# Mutating a nanobody against the tRNA-binding domain of methionine–tRNA ligase

The target is the tRNA-binding domain of *Staphylococcus aureus* methionine–tRNA ligase.

Target sequence: DFDKVEIKAATIIDAEHVKKSDKLLKIQVDLDSEQRQIVSGIAKFYTPDDIIGKKVAVVTNLKPAKLMGQKSEGMILSAEKDGVLTLVSLPSAIPNGAVIK

Starting nanobody, numbered sequentially rather than by an antibody scheme: QVQLQESGGGLVQPGGSLRLSCAASGFTVDDYTMSWVRQAPGEGREWVSTIRHKGGKTYYADSVEGRFTIARDNVKNTLYLLMDSLKSDDTAVYYCARWPSFGSKDKRPYWGQGTQVTVSS

Predicted structure:
């Protein structure tokens, strides 16, 4: 049931590479009511410079996980096909924390 | 403890310039990623600019890039937003924010009280 997945708009406010990984970025997102660290496997497609400031869609109700010793409290949505990956982005006008249905 | 106090706002004509200040206490500005965020009447908060912790790069929203400059002065422990070529769309309350460090147990952002910028002919 899609209703069980919570997706909200967020702004990426900071990002950096995860040490000893060529695939992972650690990313700070602002959801308005809270801020979270997310670890995402997009480093082969994006640098921190490419993503800081982007408005993205975040799945907010996943169990926390650790990847390479880094806590991840969500998932930034992306689309991928045939070696092309892009983040699912939102217009700047939508407020952080907006519910995506 | 951690406090942020913005100043330097005011009324300015289109094309004018302002410098906003955010005086910080309880921490060293160079140790944290910090941002300016603005809120126009009846709207949500809009990210304006970020400066990353020590040795850090600066980042700007498309709407302000080329016109605004974020900077900090470690001696005065103060964050600045230098605003040039102001437009009516820049009218807002401007807040400075200190964001949590990666992996930190303190996950709270800290905000100032804001300073009003009004661009009007």
């Amino acid at each position: 049931d899609f209703d069980k997945v919570e997706i909200k708009a967020a702004t990426i406010i900071d990002a950096e590479h995860v040490k000893k990984s060529d695939k992972l970025l650690k990313i700070q997102v602002d959801l308005d009511s809270e801020q979270r660290q997310i670890v995402s496997g997009i480093a082969k497609f994006y640098t921190p410079d490419d993503i800081i400031g982007k408005k993205v869609a975040v799945v907010t109700n996943l169990k926390p996980a650790k990847l390479m010793g880094q806590k991840s409290e969500g998932m930034i949505l992306s689309a991928e096909k045939d070696g092309v990956l892009t983040l699912v982005s939102l217009p700047s006008a939508i407020p952080n924390g907006a519910v995506i249905k | 403890q951690v406090q942020l106090q913005e100043s330097g706002g005011g009324l300015v004509q289109p094309g004018g310039s302002l410098r906003l200040s955010c005086a910080a206490s309880g921490f060293t500005v160079d140790d944290y990623t910090m941002s300016w965020v603005r809120q126009a009447p009846g709207e949500g908060r809009e990210w304006v600019s970020t400066i990353r912790h020590k040795g850090g790069k600066t980042y700007y929203a498309d709407s302000v890039e080329g016109r605004f400059t974020i900077a900090r002065d470690n001696v005065k422990n103060t964050l600045y937003l230098l605003m040039d070529s102001l437009k009516s769309d820049d009218t807002a309350v401007y807040y400075c924010a200190r964001w949590p460090s990666f992996g930190s147990k303190d996950k709270r952002p800290y905000w100032g009280q804001g300073t009003q910028v009004t661009v009007s002919s």

All structures here are computer models, and all binding effects are predicted by scoring them, not measured.

## S101R

S101R scores about level with the starting nanobody and is not kept. Neither serine nor the longer, positively charged arginine makes a lasting target contact from this CDR3 position.

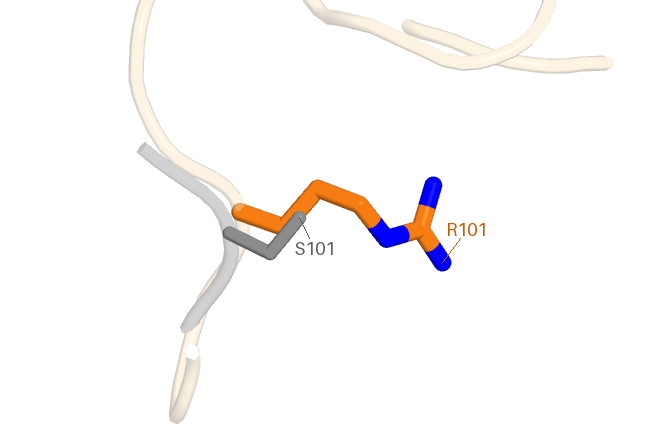
S101R, with the old side chain gray and the new one orange; target residues, blue in other close-ups, are too distant to appear. Here and below, any dashes link polar atoms that lie close in one sampled model; the text follows the consensus of the predictions, so the two can differ.

## F102Y+P109N

F102Y+P109N scores far below the starting nanobody. In CDR3, F102 originally lies against target D14, A15, E16, K26, I27, Q28 and Q37, while P109 touches target Q35. Both replacements add polarity, but the mutant cannot be placed reliably on the target, so contacts cannot explain the drop.

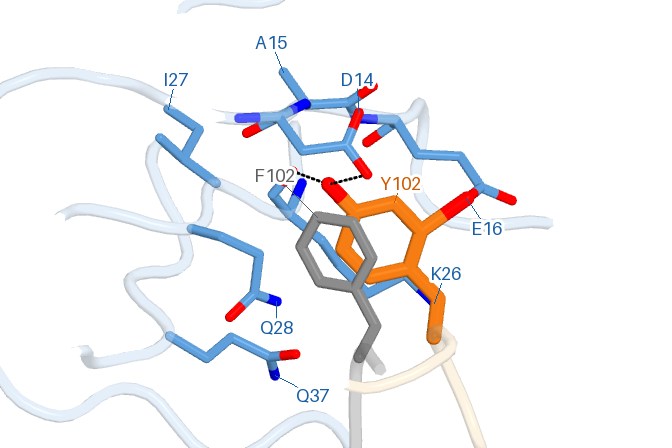
F102Y beside target D14–E16, K26–Q28 and Q37.

## Y59W+F102Q

Y59W+F102Q is far inferior to the start by the score. In CDR2, W59 preserves tyrosine's contacts with target D49 and I52. Q102 trades broad packing for hydrogen bonds to target Q28 and Q37. The nanobody shifts, losing its T33 contacts with target D14 and its R52 salt bridge to target E16. Lost packing is a plausible cause, though neither mutation is isolated.

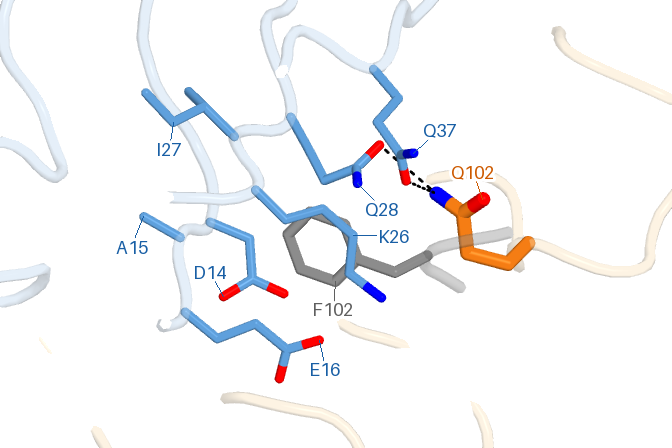
F102Q among target residues including Q28 and Q37.

## K105S+K107R

K105S+K107R outperforms the start in silico and becomes the best design so far. In CDR3, K107 sits near the like charge of target K71, whereas R107 hydrogen-bonds to target Q28. Position 105 has no stable contact before or after. Reduced repulsion and the new bond may help, but the credit belongs to the pair.

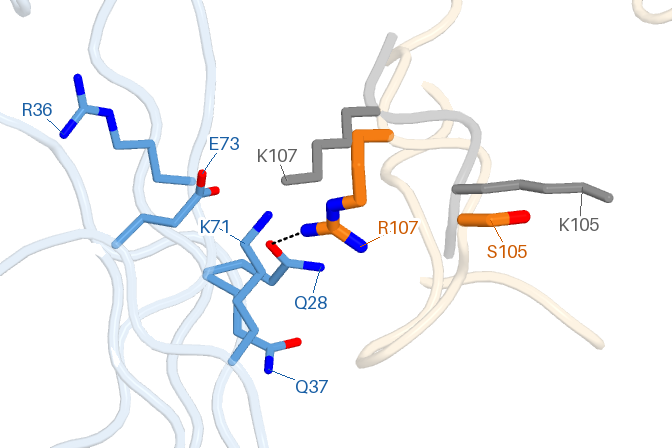
K105S+K107R with target Q28, R36, Q37, K71 and E73.

## Y59N

With Y59N, the nanobody is expected to be a weaker binder than the best design so far. Asparagine still hydrogen-bonds to target D49 and touches target I52, but no longer packs against D49. Binder R52 also swaps its salt bridge from target D14 to D49. The aromatic ring may help hold CDR2 in place.

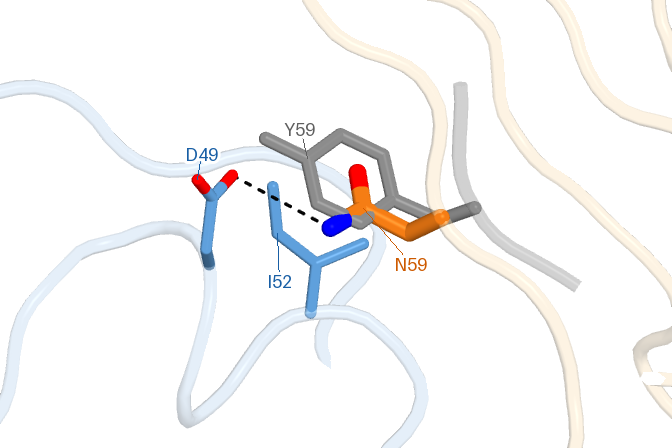
Y59N beside target D49 and I52.

## T33N

T33N falls far below the best design so far in score. This CDR1 residue keeps its hydrogen bond to target D14 but stops packing against it, as does binder R52. Binder R107 also loses its bond to target Q28. Threonine's branched shape seems to provide a fit that hydrogen bonding alone cannot.

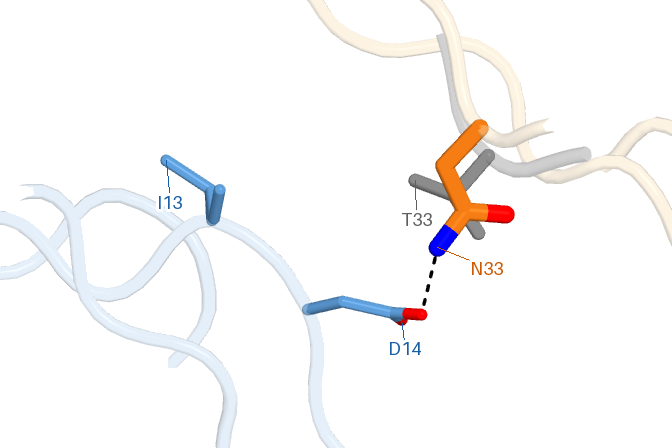
T33N next to target I13 and D14.

## F102L+D106S

By the score, F102L+D106S is superior to the best design so far, and both mutations are carried forward. Leucine reaches the same target residues as phenylalanine, so this patch does not require an aromatic ring. Framework W47 gains contact with target I13. Binder position 106 makes no persistent contact in either form, and each mutation's share remains unknown.

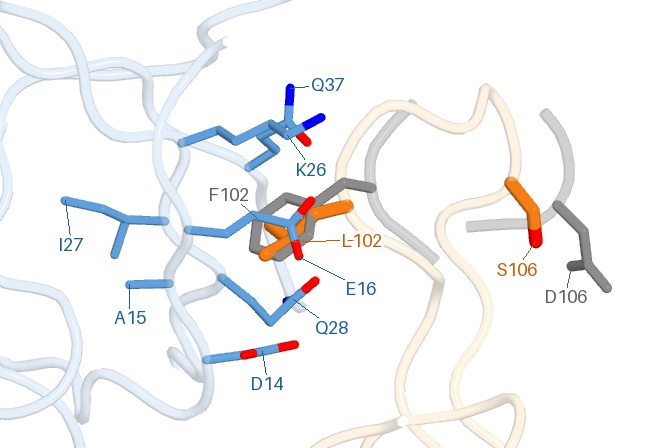
F102L+D106S with target D14–E16, K26–Q28 and Q37.

## R52K+R107K

R52K+R107K roughly ties with the best design so far and is set aside. In CDR2, K52 keeps the salt bridge to target D14 but exchanges the one to E16 for a hydrogen bond to the A15 backbone. K107 gives up target Q28 and approaches target K71, yet forms a salt bridge with target E73. These trades may cancel.

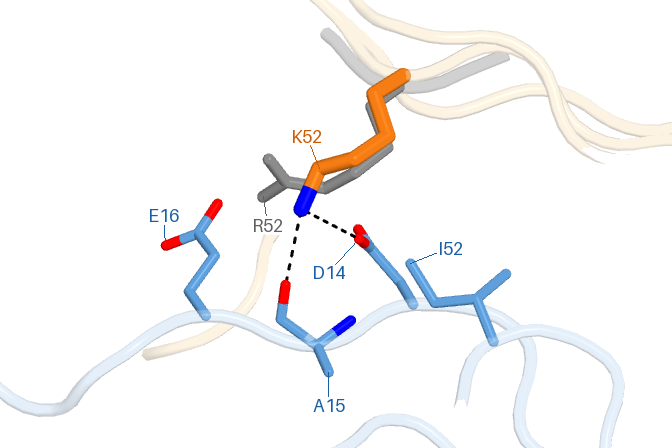
R52K near target D14, A15, E16 and I52.

## P109A

P109A scores above the best design so far and is kept. Alanine touches target Q35 as proline does, and binder P100 now rests against Q35 too. Removing proline's backbone constraint may let CDR3 settle more closely.

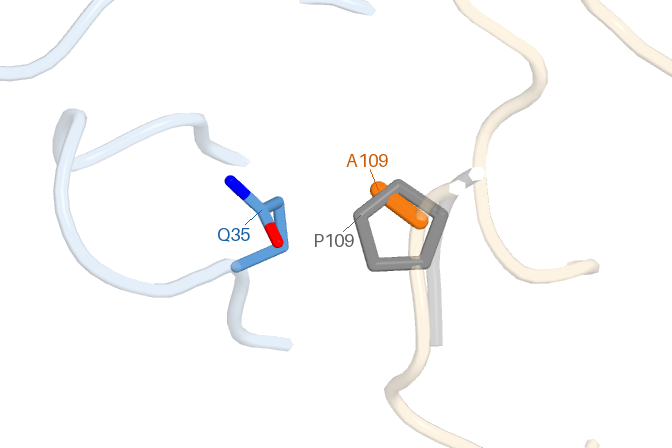
P109A beside target Q35.

## W99F+G103T

In silico, W99F+G103T greatly underperforms the best design so far. In CDR3, the smaller F99 ring still meets target I13, D30 and Q35. T103 loses glycine's backbone hydrogen bond to target Q37 and only grazes target E16 and K26. A branched side chain may distort the loop, although W99F could also contribute.

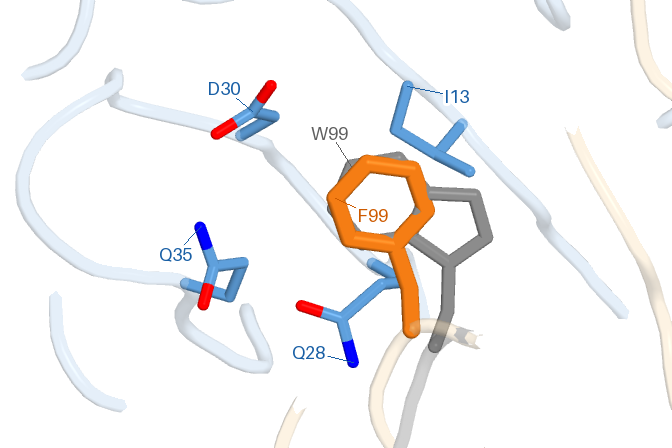
W99F with target I13, Q28, D30 and Q35.

## R52K+S101K

R52K+S101K scores much like the best design so far, which stays. K52 again pairs with target D14 and bonds to the A15 backbone, while K101 finds no steady partner. Lysine appears to be an adequate substitute beside this acidic patch.

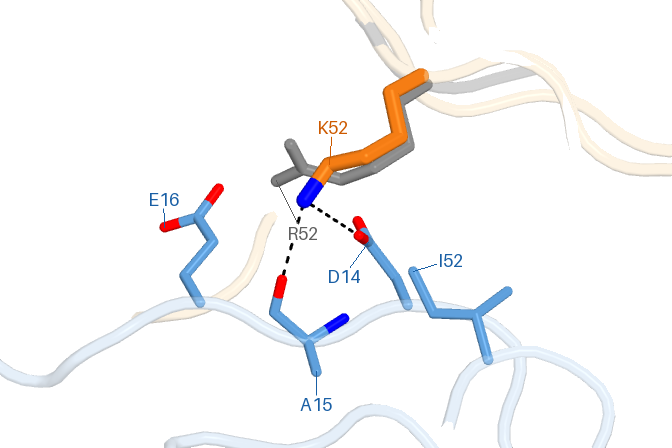
R52K alongside target D14–E16 and I52.

## H53D

H53D leaves the score about unchanged and is not adopted. This CDR2 mutation removes a hydrogen bond to target E16 and puts a negative charge near target D14. Neighboring binder K54 gains a salt bridge to E16, which may compensate.

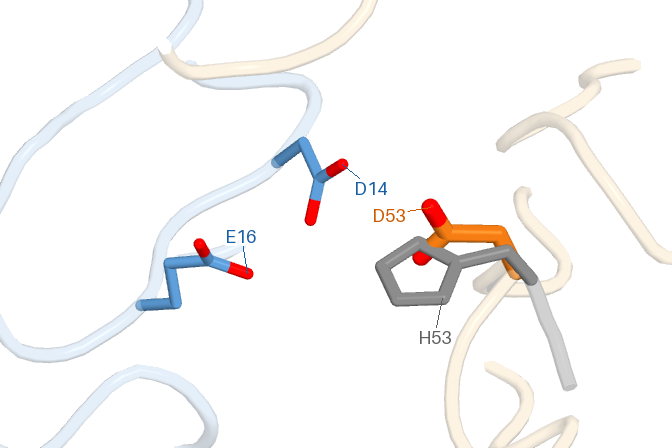
H53D near target D14 and E16.

## H53Y

H53Y performs on a par with the best design so far in silico, so histidine stays. Tyrosine preserves the hydrogen bond to target E16, though binder K57 loses its packing against target D49. Position 53 seems tolerant of quite different side chains.

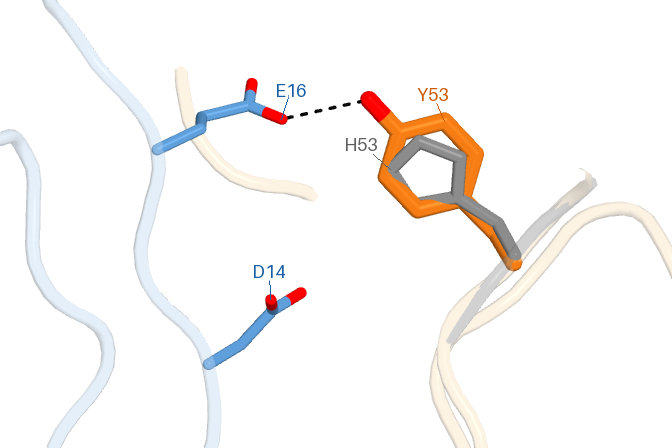
H53Y beside target D14 and E16.

## H53N+L102D

H53N+L102D is expected to be a much weaker binder than the best design so far. N53 loses the bond to target E16. D102 forms a salt bridge with target K26, but sheds most of leucine's packing and sits near negatively charged E16. Given the tolerance at 53, L102D is the likelier cause.

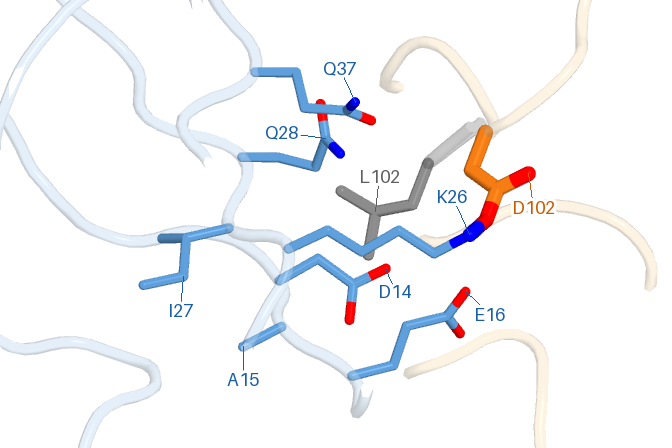
L102D among target residues including E16 and K26.

## W99Y+L102F

W99Y+L102F scores below the best design so far. Both residues keep their packing partners, and Y99 adds a hydrogen bond to target D30. Elsewhere, contacts rearrange: binder H53 and R107 lose their bonds to target E16 and Q28, respectively. The added bond may not make up for tryptophan's larger surface, but the return to F102 could matter too.

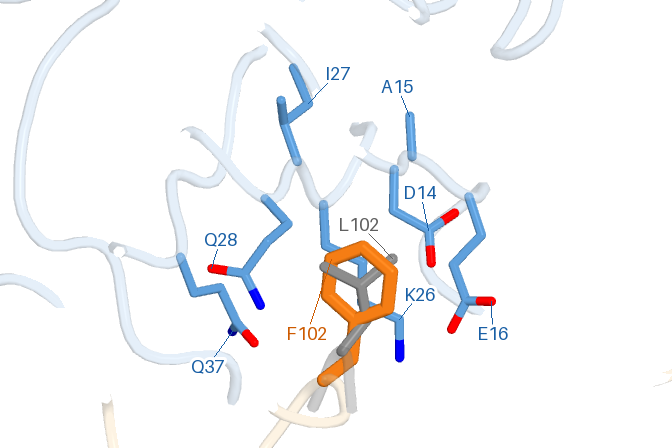
L102F against target D14–E16, K26–Q28 and Q37.

## Y59V+L102I

The score rates Y59V+L102I far inferior to the best design so far. The short V59 loses the hydrogen bond to target D49 and scarcely reaches D49 or I52. I102 no longer contacts target I27 and Q37, suggesting that shape matters alongside hydrophobicity. Either loss could drive the result.

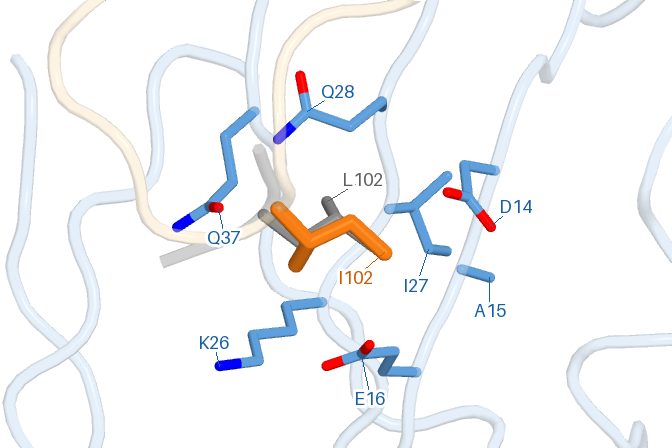
L102I among target residues including I27 and Q37.

## R52K+R107K with A109

R52K+R107K, now on the design carrying A109, scores about even with the best design so far and is not retained. As before, K52 trades target E16 for the A15 backbone, and K107 trades target Q28 for a place near target K71 and E73. Arginine does not seem essential at either position.

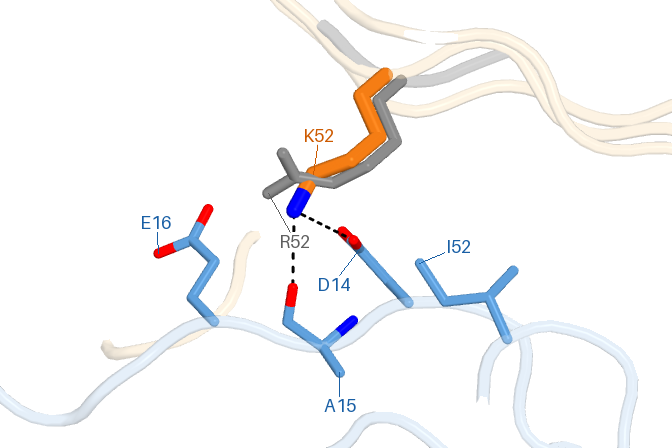
R52K with target D14, A15, E16 and I52.

## Y59W+W99F

Y59W+W99F underperforms the best design so far by a wide margin in silico. Both rings keep their packing partners, but W59 lacks the hydrogen bond to target D49, and binder R52 and H53 lose their links to target E16. Aromatic character alone apparently does not preserve the surrounding polar contacts.

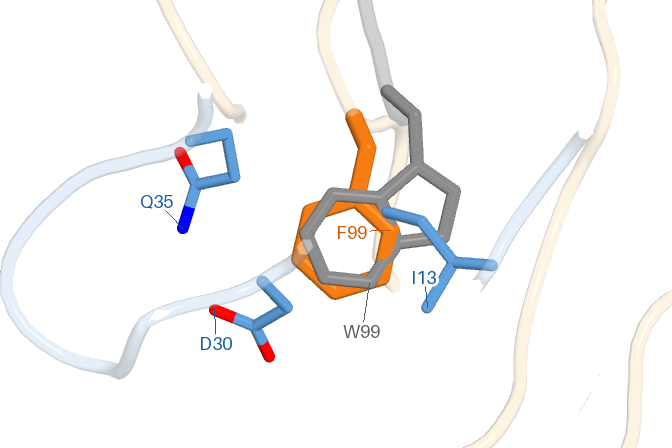
W99F beside target I13, D30 and Q35.

## R107K+A109P

R107K+A109P is inferior by the score to the best design so far. Restoring K107 replaces the bond to target Q28 with a salt bridge to target E73, close to the like charge of K71. With proline back at 109, binder P100 loses contact with target Q28 and Q35, consistent with alanine helping the loop fit.

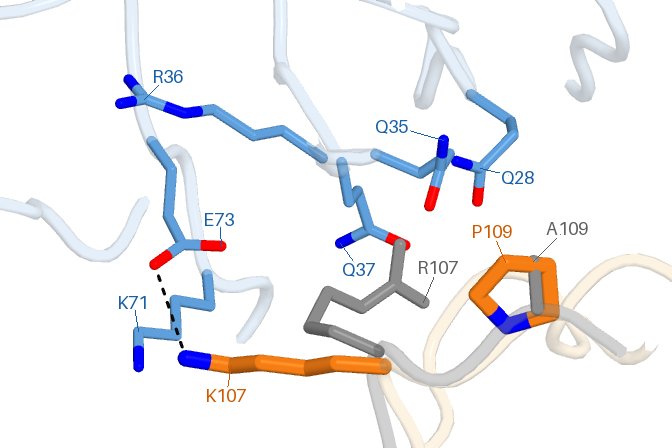
R107K+A109P with target Q28, Q35–Q37, K71 and E73.

## The resulting nanobody

The best design overall carries F102L+K105S+D106S+K107R+P109A. It scores far above the start, and its interface is predicted with confidence.

Final sequence: QVQLQESGGGLVQPGGSLRLSCAASGFTVDDYTMSWVRQAPGEGREWVSTIRHKGGKTYYADSVEGRFTIARDNVKNTLYLLMDSLKSDDTAVYYCARWPSLGSSSRRAYWGQGTQVTVSS

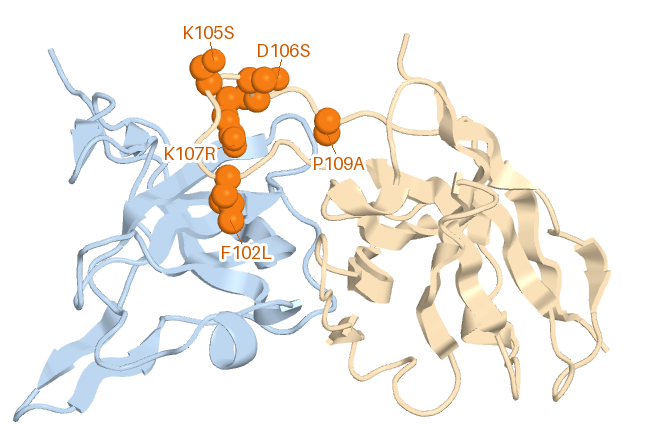
The final complex, with the target pale blue, the nanobody pale orange and the mutated side chains as orange spheres.

## What this target wants from a binder

In CDR3, the predictions favor broad hydrophobic packing: leucine at 102 across target D14–E16, K26–Q28 and Q37, and tryptophan at 99 against target I13, D30 and Q35. Binder G103 supplies a backbone bond to target Q37. Alanine at 109, beside target Q35, is the only improvement traced to a single mutation. R107 and the serines at 105 and 106 have support only in combinations.

Outside CDR3, the models favor residues that both pack and hydrogen-bond: T33 at target D14, and Y59 at target D49, with its ring against I52. Either arginine or lysine at 52 suits the acidic patch around target D14. Binder K57 and R45 form salt bridges with target D49 and D32, and W47 covers target T11, I13 and G53, though no mutation tests these positions. Binder positions 53 and 101 accept the substitutions tried in isolation, without gain.

The predictions argue against asparagine at 33 or 59 and proline at 109. Paired mutations also caution against polar or charged residues at 102, smaller rings at 99, threonine at 103 and other replacements for Y59. On this surface, a new hydrogen bond or salt bridge is not expected to repay the loss of broad packing.